Mutations in a minibinder against ribosomal protein bS6

The target is small ribosomal subunit protein bS6 from Actinomycetota.

Target sequence: MRTYELMVIFGDDLVDAALSKARDDVRRRVESVSTIVHEDFWGRRPFAYEIDHKTHGHYLVLETTAEAGALDPVESALRIADDIVRHKVIRLPDDEAARRITKRAEPPESDEEPTPPSE

Starting binder sequence: MSLKQRIIIAIQASLAKKTMKKVGREYGVSDKEVEELIKLYESMMKTGEVKNVFEFKDYLVEELGYSEDFARDIAAHLLAYEFEEEKVLAQ

In silico complex, binder last:
């Protein structure tokens, strides 16, 4: 069992309902072979240069746990999907995956110094 | 790495840097500060302090206090550059 980051970039010509459907389709494909731990939608962002005749895209990041190779069919489907500009899978080291779980559990406010242990 | 690959990667890096500076201006971050963030990313990747762009995004927000939206913009551009660089090097 390994942790992966899947970045999916949708074309900026997808609007509202079409974008929601495209995101749902990706989520469903990923869930069919893995367990999604976290979803982070970065929203619409410019490219550094034109990609597939587009200047912007919608960025979706899924953190998922899967067996090695389990995401291969998902990558194959994304590669041929018309509404997906780019996708990328990065394996997260186990220590980074654990750190993120800890960070998500922490309170958002931590401006106070920790109380020293009593002895 | 071939001469042709080096030239393509240099052009891509220059374009990514230019666009990240443009993003920085939208958030009130100077061109020089954006250049320093790019150098910081390269340094942290080299030393292993971060292992990928997602760790750097978290660092920008958690340690350096940048907004989530700015950090996501910077990370998106770094990731797109790395993705295209990998394609060039795979040829």
């Amino acid at each position: 069992m390994r942790t992966y980051e899947l970045m999916v970039i949708f074309g900026d010509d997808l609007v509202d309902a079409a974008l929601s459907k495209a995101r749902d389709d990706v989520r469903r494909r990923v869930e069919s072979v893995s367990t999604i731990v976290h979803e982070d939608f970065w929203g619409r962002r410019p490219f550094a240069y034109e990609i597939d005749h587009k200047t912007h895209g919608h960025y979706l990041v899924l953190e998922t746990t899967a067996e090695a190779g389990a995401l291969d069919p998902v990558e194959s489907a994304l590669r041929i999907a018309d509404d997906i500009v780019r996708h990328k899978v990065i394996r997260l080291p186990d220590d980074e995956a654990a750190r993120r779980i800890t960070k998500r559990a922490e309170p958002p406010e931590s401006d106070e110094e920790p109380t020293p242990p009593s002895e | 790495m071939s001469l042709k690959q080096r030239i393509i990667i240099a052009i891509q890096a220059s374009l990514a840097k230019k666009t990240m500076k443009k993003v920085g201006r939208e958030y009130g971050v100077s061109d020089k500060e954006v250049e320093e963030l790019i150098k910081l990313y390269e340094s942290m990747m080299k030393t292993g302090e971060v292992k990928n762009v997602f760790e750097f995004k978290d660092y920008l927000v958690e340690e350096l206090g940048y907004s989530e939206d700015f950090a996501r913009d910077i990370a998106a551009h770094l990731l797109a550059y790395e993705f295209e660089e990998e394609k060039v090097l795979a040829q």

All structures and binding effects here are computed predictions, and experiments might show something different.

With L15I/R72E in place, predicted binding is weaker than for the starting binder, which remains the baseline. Originally, binder L15 in helix 1 rests on target Y49, while binder R72 in helix 4 forms a salt bridge with target D40 and lies against W42 and R45. The mutant cannot be placed reliably on the target, so its contacts are unknown. Glutamate would plausibly repel D40, but the two mutations cannot be separated.

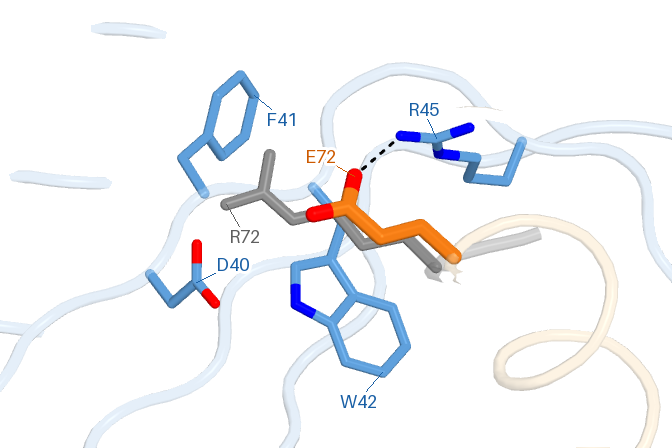
Binder mutation R72E near target D40, W42 and R45, with the old side chain gray, the new one orange and target residues blue. Only one of the repeated predictions is pictured each time, with dashes for its possible hydrogen bonds; some don't hold up in repeat predictions, and the text doesn't count them.

For R72K/H77V, predicted affinity improves greatly over the baseline. Lysine keeps the salt bridge to target D40 and the contacts with W42 and R45. Further along helix 4, valine gives up histidine's hydrogen bond to the backbone of target P46 but still sits against P46 and A48, a nonpolar patch that may suit a compact hydrophobic side chain. Nearby contacts shift, and binder Q12 gains a hydrogen bond to target Y49. This comparison alone cannot divide the credit, and both mutations enter the baseline.

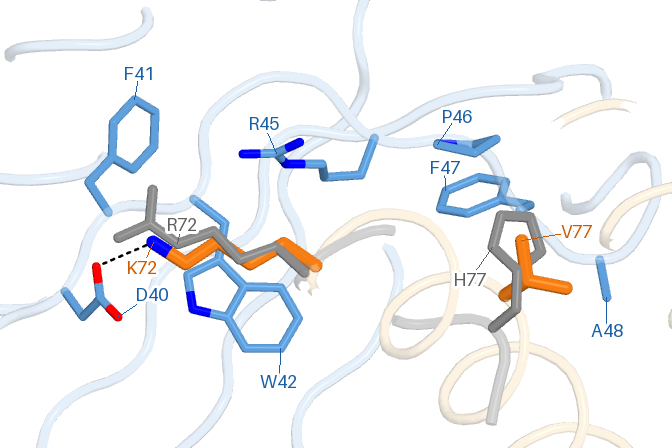
Binder mutations R72K/H77V with target D40, W42, R45, P46 and A48.

The G65F mutant is predicted to bind much like the baseline and is not kept. The binder's loop glycine only grazes target P114, and phenylalanine finds no lasting partner for its ring.

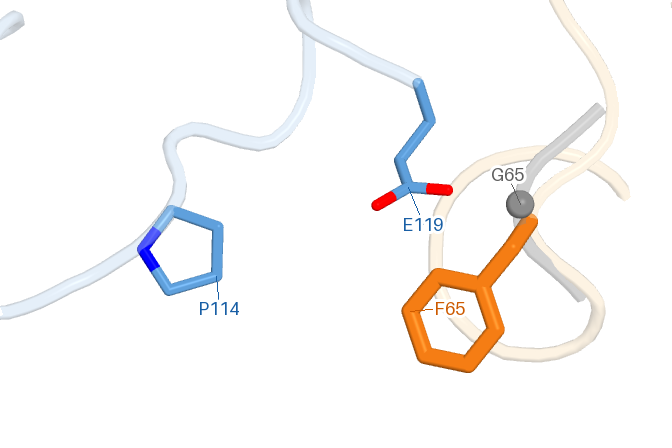
Binder mutation G65F with target P114 and E119.

With K87L in place, modelled binding is about the same, so the baseline stands. This helix 4 lysine lies near the similarly charged target R86, which leucine merely brushes. Removing a possible repulsion here brings no evident benefit.

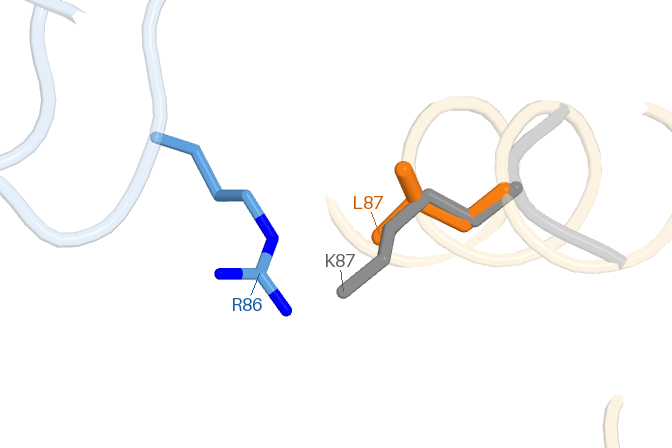
Binder mutation K87L with target R86.

Predicted affinity declines with L15I/K72T, and the pair is dropped. Isoleucine still meets target Y49, and threonine still touches target W42 and R45, but the short, neutral side chain cannot form the salt bridge to D40. That loss is a likely cause, despite a new bridge from binder E62 to target K103, although L15I may also contribute.

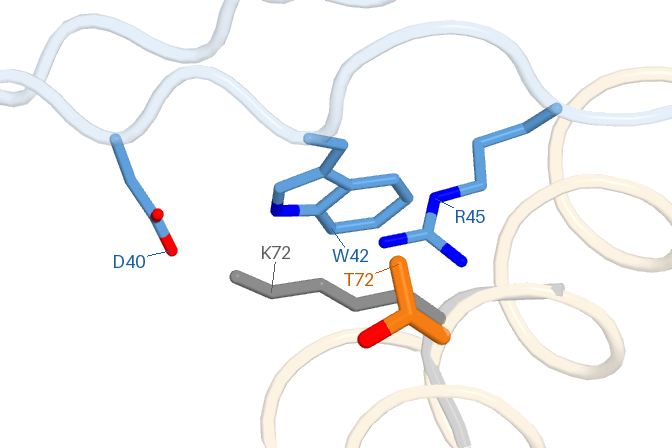
Binder mutation K72T with target D40, W42 and R45.

The F54W mutant is a weaker predicted binder than the baseline and is set aside. Binder F54, in helix 3, nestles among E5, W42, V61 and I90 on the target's sheet. Tryptophan adds a hydrogen bond to E5 and reaches target M7, but loses V61. The larger ring probably fits this surface less well, and the added hydrogen bond does not make up for it.

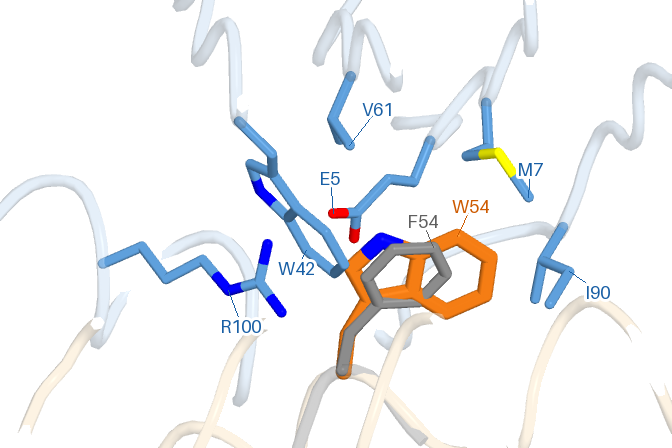
Binder mutation F54W with target E5, M7, W42, V61 and I90.

With Q12L/F54M in place, computed binding is weaker than the baseline's, and neither is kept. In helix 1, leucine stays against target Y49 but cannot make glutamine's hydrogen bond. Methionine retains target E5, W42 and V61 and picks up M7 while losing I90. A flexible chain may be a poor substitute for the flat phenyl ring, though either mutation could be responsible.

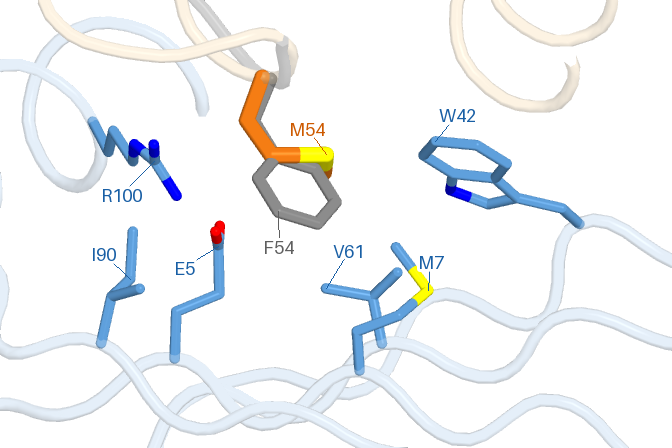
Binder mutation F54M with target E5, M7, W42, V61 and I90.

A80F improves predicted affinity and joins the baseline. The helix 4 alanine reaches only target F47, whereas phenylalanine spreads across F47, A48, Y49 and I51. Binder E84 loses its contact with I51, but the new ring presumably buries much more of this hydrophobic loop than a methyl group can.

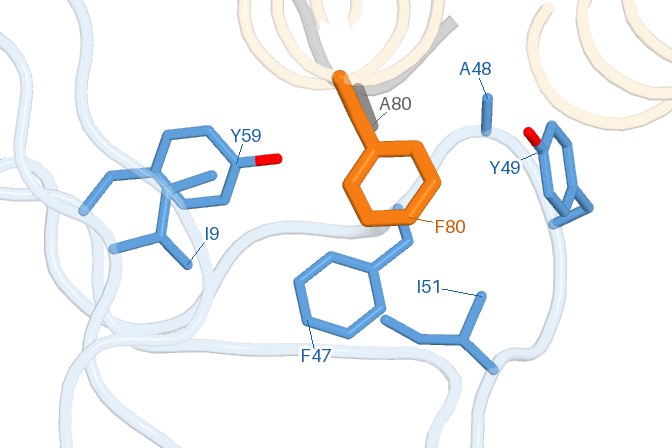
Binder mutation A80F with target F47, A48, Y49 and I51.

The A16I/Y81V mutant is expected to bind more weakly than the baseline and is discarded. Binder position 16, in helix 1, skims target A48 with either side chain, while valine at 81, in helix 4, meets A48 more fully than tyrosine does. Elsewhere, the backbone of binder F80 gains a hydrogen bond to target R86, and binder Q12 loses hold of target Y49 altogether. Helix 1 may be seated differently, but neither mutation can be singled out.

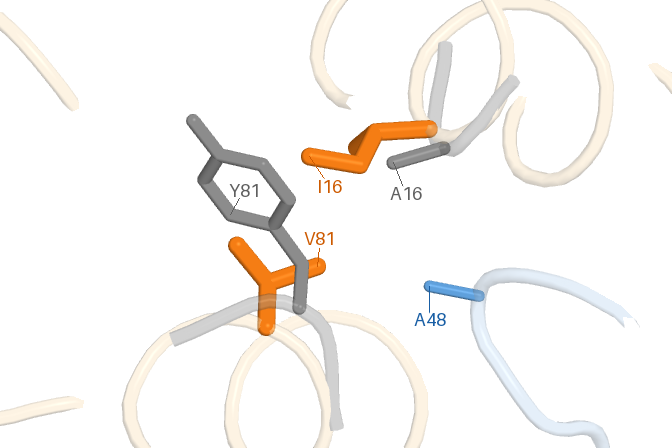
Binder mutations A16I/Y81V with target A48.

With G65M in place, predicted binding stays about level with the baseline, which keeps its glycine. Neither residue engages the target consistently, so this loop position seems to offer as little to methionine as to phenylalanine.

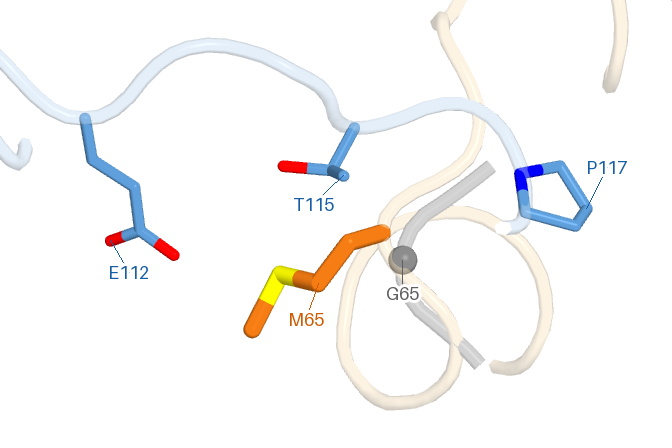
Binder mutation G65M with target E112, T115 and P117.

Computed affinity falls sharply with K72W, and lysine stays. Tryptophan lies against target W42 and R45 but has no charge to pair with D40. Binder K51 and K57 also lose their contacts with target P93 and W42, respectively. Together with the glutamate and threonine mutants, this suggests that position 72 needs its positive charge, and the bulky ring may disturb the surrounding fit as well.

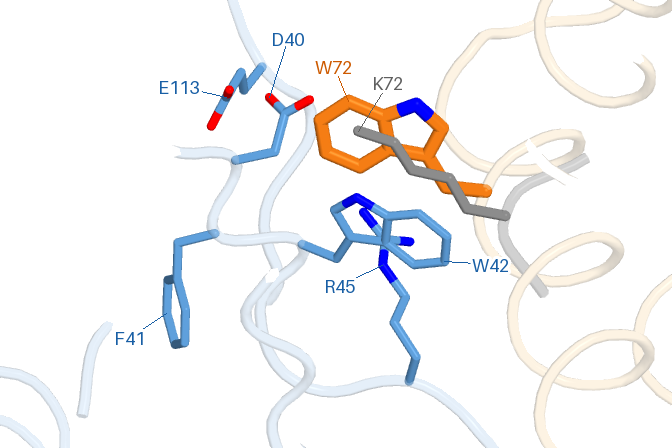
Binder mutation K72W with target D40, W42 and R45.

The K57V mutant is essentially no different from the baseline in predicted binding and is not carried forward. The helix 3 lysine leans on target W42, which the shorter valine hardly reaches, so this particular contact appears dispensable.

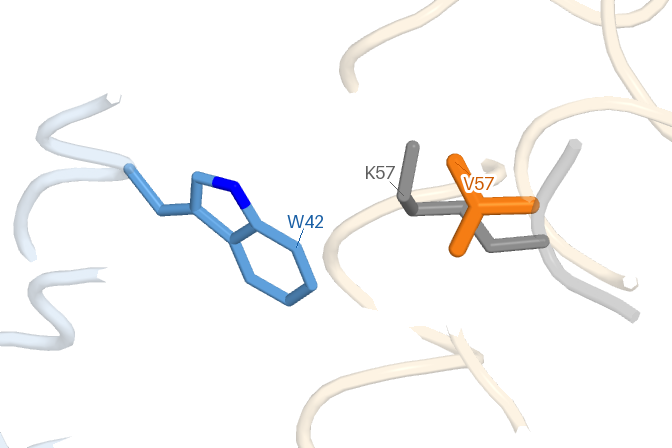
Binder mutation K57V with target W42.

With D58R/D73W in place, modelled binding is far weaker, and the baseline holds. In helix 3, binder D58 pairs with target R99 while sitting near the acidic target E96. Arginine reverses the arrangement, pairing with E96 while pressing against the positive R99. In helix 4, tryptophan at 73 touches target R45 and P46 but gives up aspartate's salt bridge to R45. The backbone hydrogen bond between binder D69 and R45 also disappears. Disrupting the polar contacts around R45 is a plausible explanation, though D58R may share the blame.

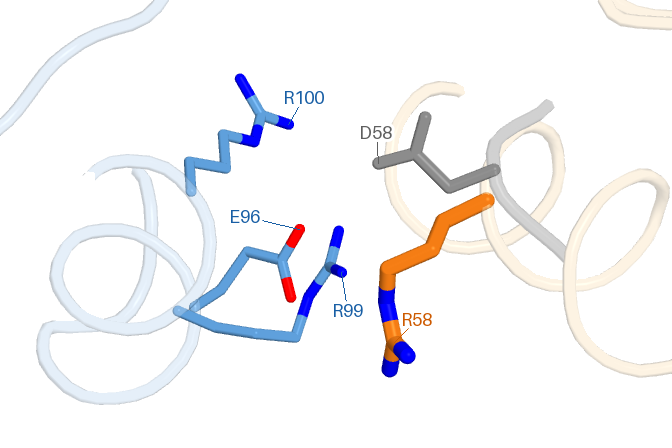
Binder mutation D58R with target E96, R99 and R100.

For E62R/L64A, predicted affinity shows no real departure from the baseline, and neither helix 3 mutation is retained. Arginine replaces a salt bridge to target R99 with a like-charge approach and rests against target K103. Binder position 64 has no persistent target contact before or after. The bridge from E62 therefore seems to matter little.

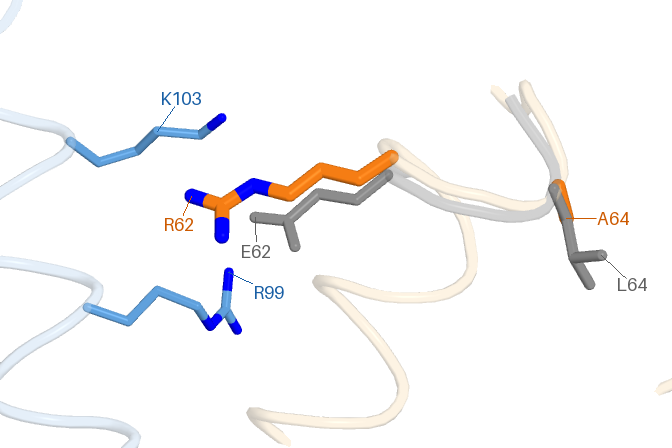
Binder mutations E62R/L64A with target R99 and K103.

The Q12L/Y66M mutant is predicted to bind about as well as the baseline, which is unchanged. Leucine again touches target Y49 without the hydrogen bond, and binder loop position 66 makes no stable contact either way. That hydrogen bond looks expendable, which points toward F54M as the liability in Q12L/F54M, although the background now differs.

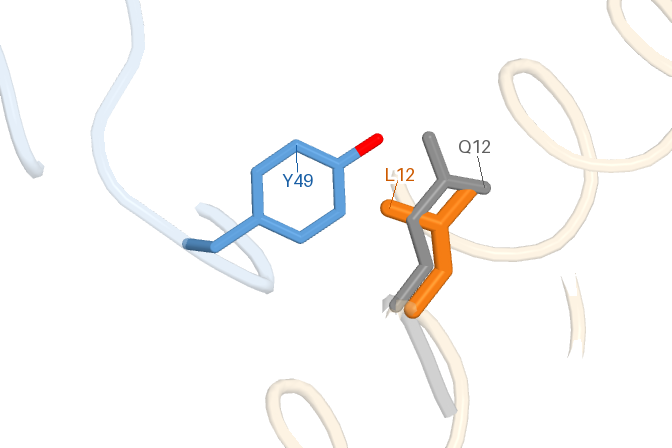
Binder mutation Q12L with target Y49.

With K51L in place, computed binding is about the same as the baseline's, and lysine remains. Both side chains reach from a binder loop to target P93, where lysine's aliphatic stem apparently serves as well as leucine.

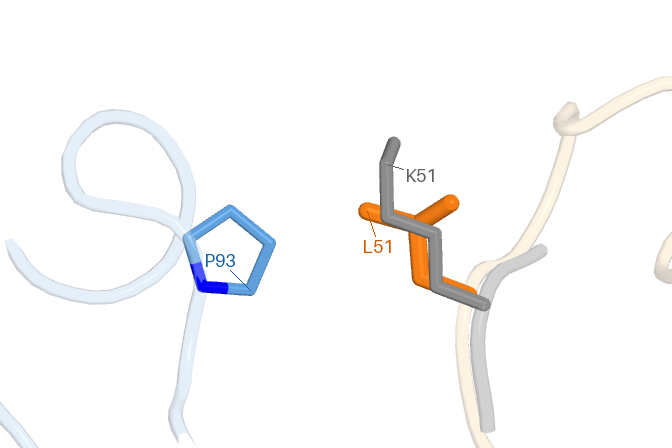
Binder mutation K51L with target P93.

F83I raises predicted affinity and becomes part of the baseline. The helix 4 phenylalanine lies against R86 and H87 on a target strand, whereas isoleucine sits against R86 and K88. The smaller, branched side chain may fit better along the aliphatic stems of these basic residues, though the contacts alone do not settle the reason.

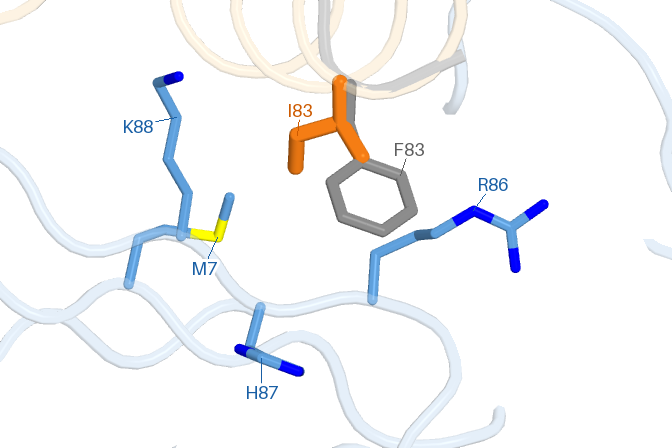
Binder mutation F83I with target R86, H87 and K88.

The K72R mutant is comparable to the baseline in predicted binding, so lysine is retained. Arginine makes the same salt bridge to target D40 and the same contacts with W42 and R45. Either basic residue seems to serve, which suggests that H77V supplies most of the gain in R72K/H77V, with the caveat that this reversal is made in a later background.

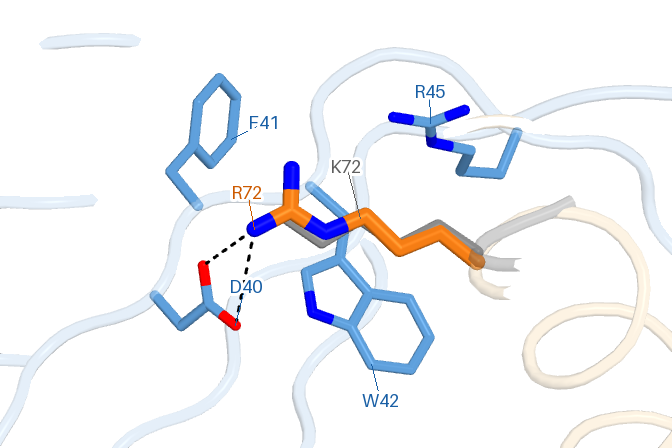
Binder mutation K72R with target D40, W42 and R45.

The highest-ranked design in the series carries R72K/H77V/A80F/F83I. Its interface is modelled with confidence, and it is predicted to bind far more strongly than the starting binder.

Final binder sequence: MSLKQRIIIAIQASLAKKTMKKVGREYGVSDKEVEELIKLYESMMKTGEVKNVFEFKDYLVEELGYSEDFAKDIAAVLLFYEIEEEKVLAQ

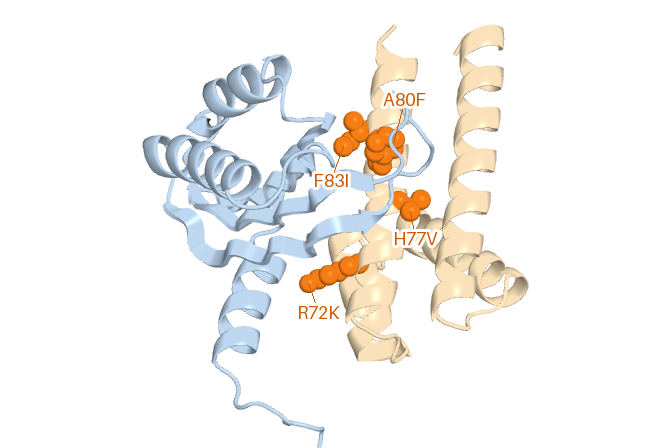
The whole final complex, with the target pale blue, the binder pale orange and side chains that differ from the start shown as orange spheres.

The predictions favor a binder whose helix 4 presents hydrophobic side chains sized to each patch of the target. That means valine at 77 against target P46 and A48, phenylalanine at 80 across the target loop from F47 to I51, and isoleucine at 83 against target R86 and K88. From helix 3, phenylalanine at 54 suits the sheet around target W42, V61 and I90 better than tryptophan, and probably better than methionine. Among the charged positions, they favor lysine or arginine at 72 to pair with target D40 and, less certainly, keeping binder D69 and D73 beside target R45.

The changes to avoid, by these predictions, are removing the positive charge at binder position 72 and enlarging the ring at 54, along with the pairs D58R/D73W and A16I/Y81V. The substitutions tried at binder positions 51, 57, 62, 64, 65, 66 and 87 make little predicted difference, so the fit at 54, 77, 80 and 83 and the charge at 72 deserve attention first.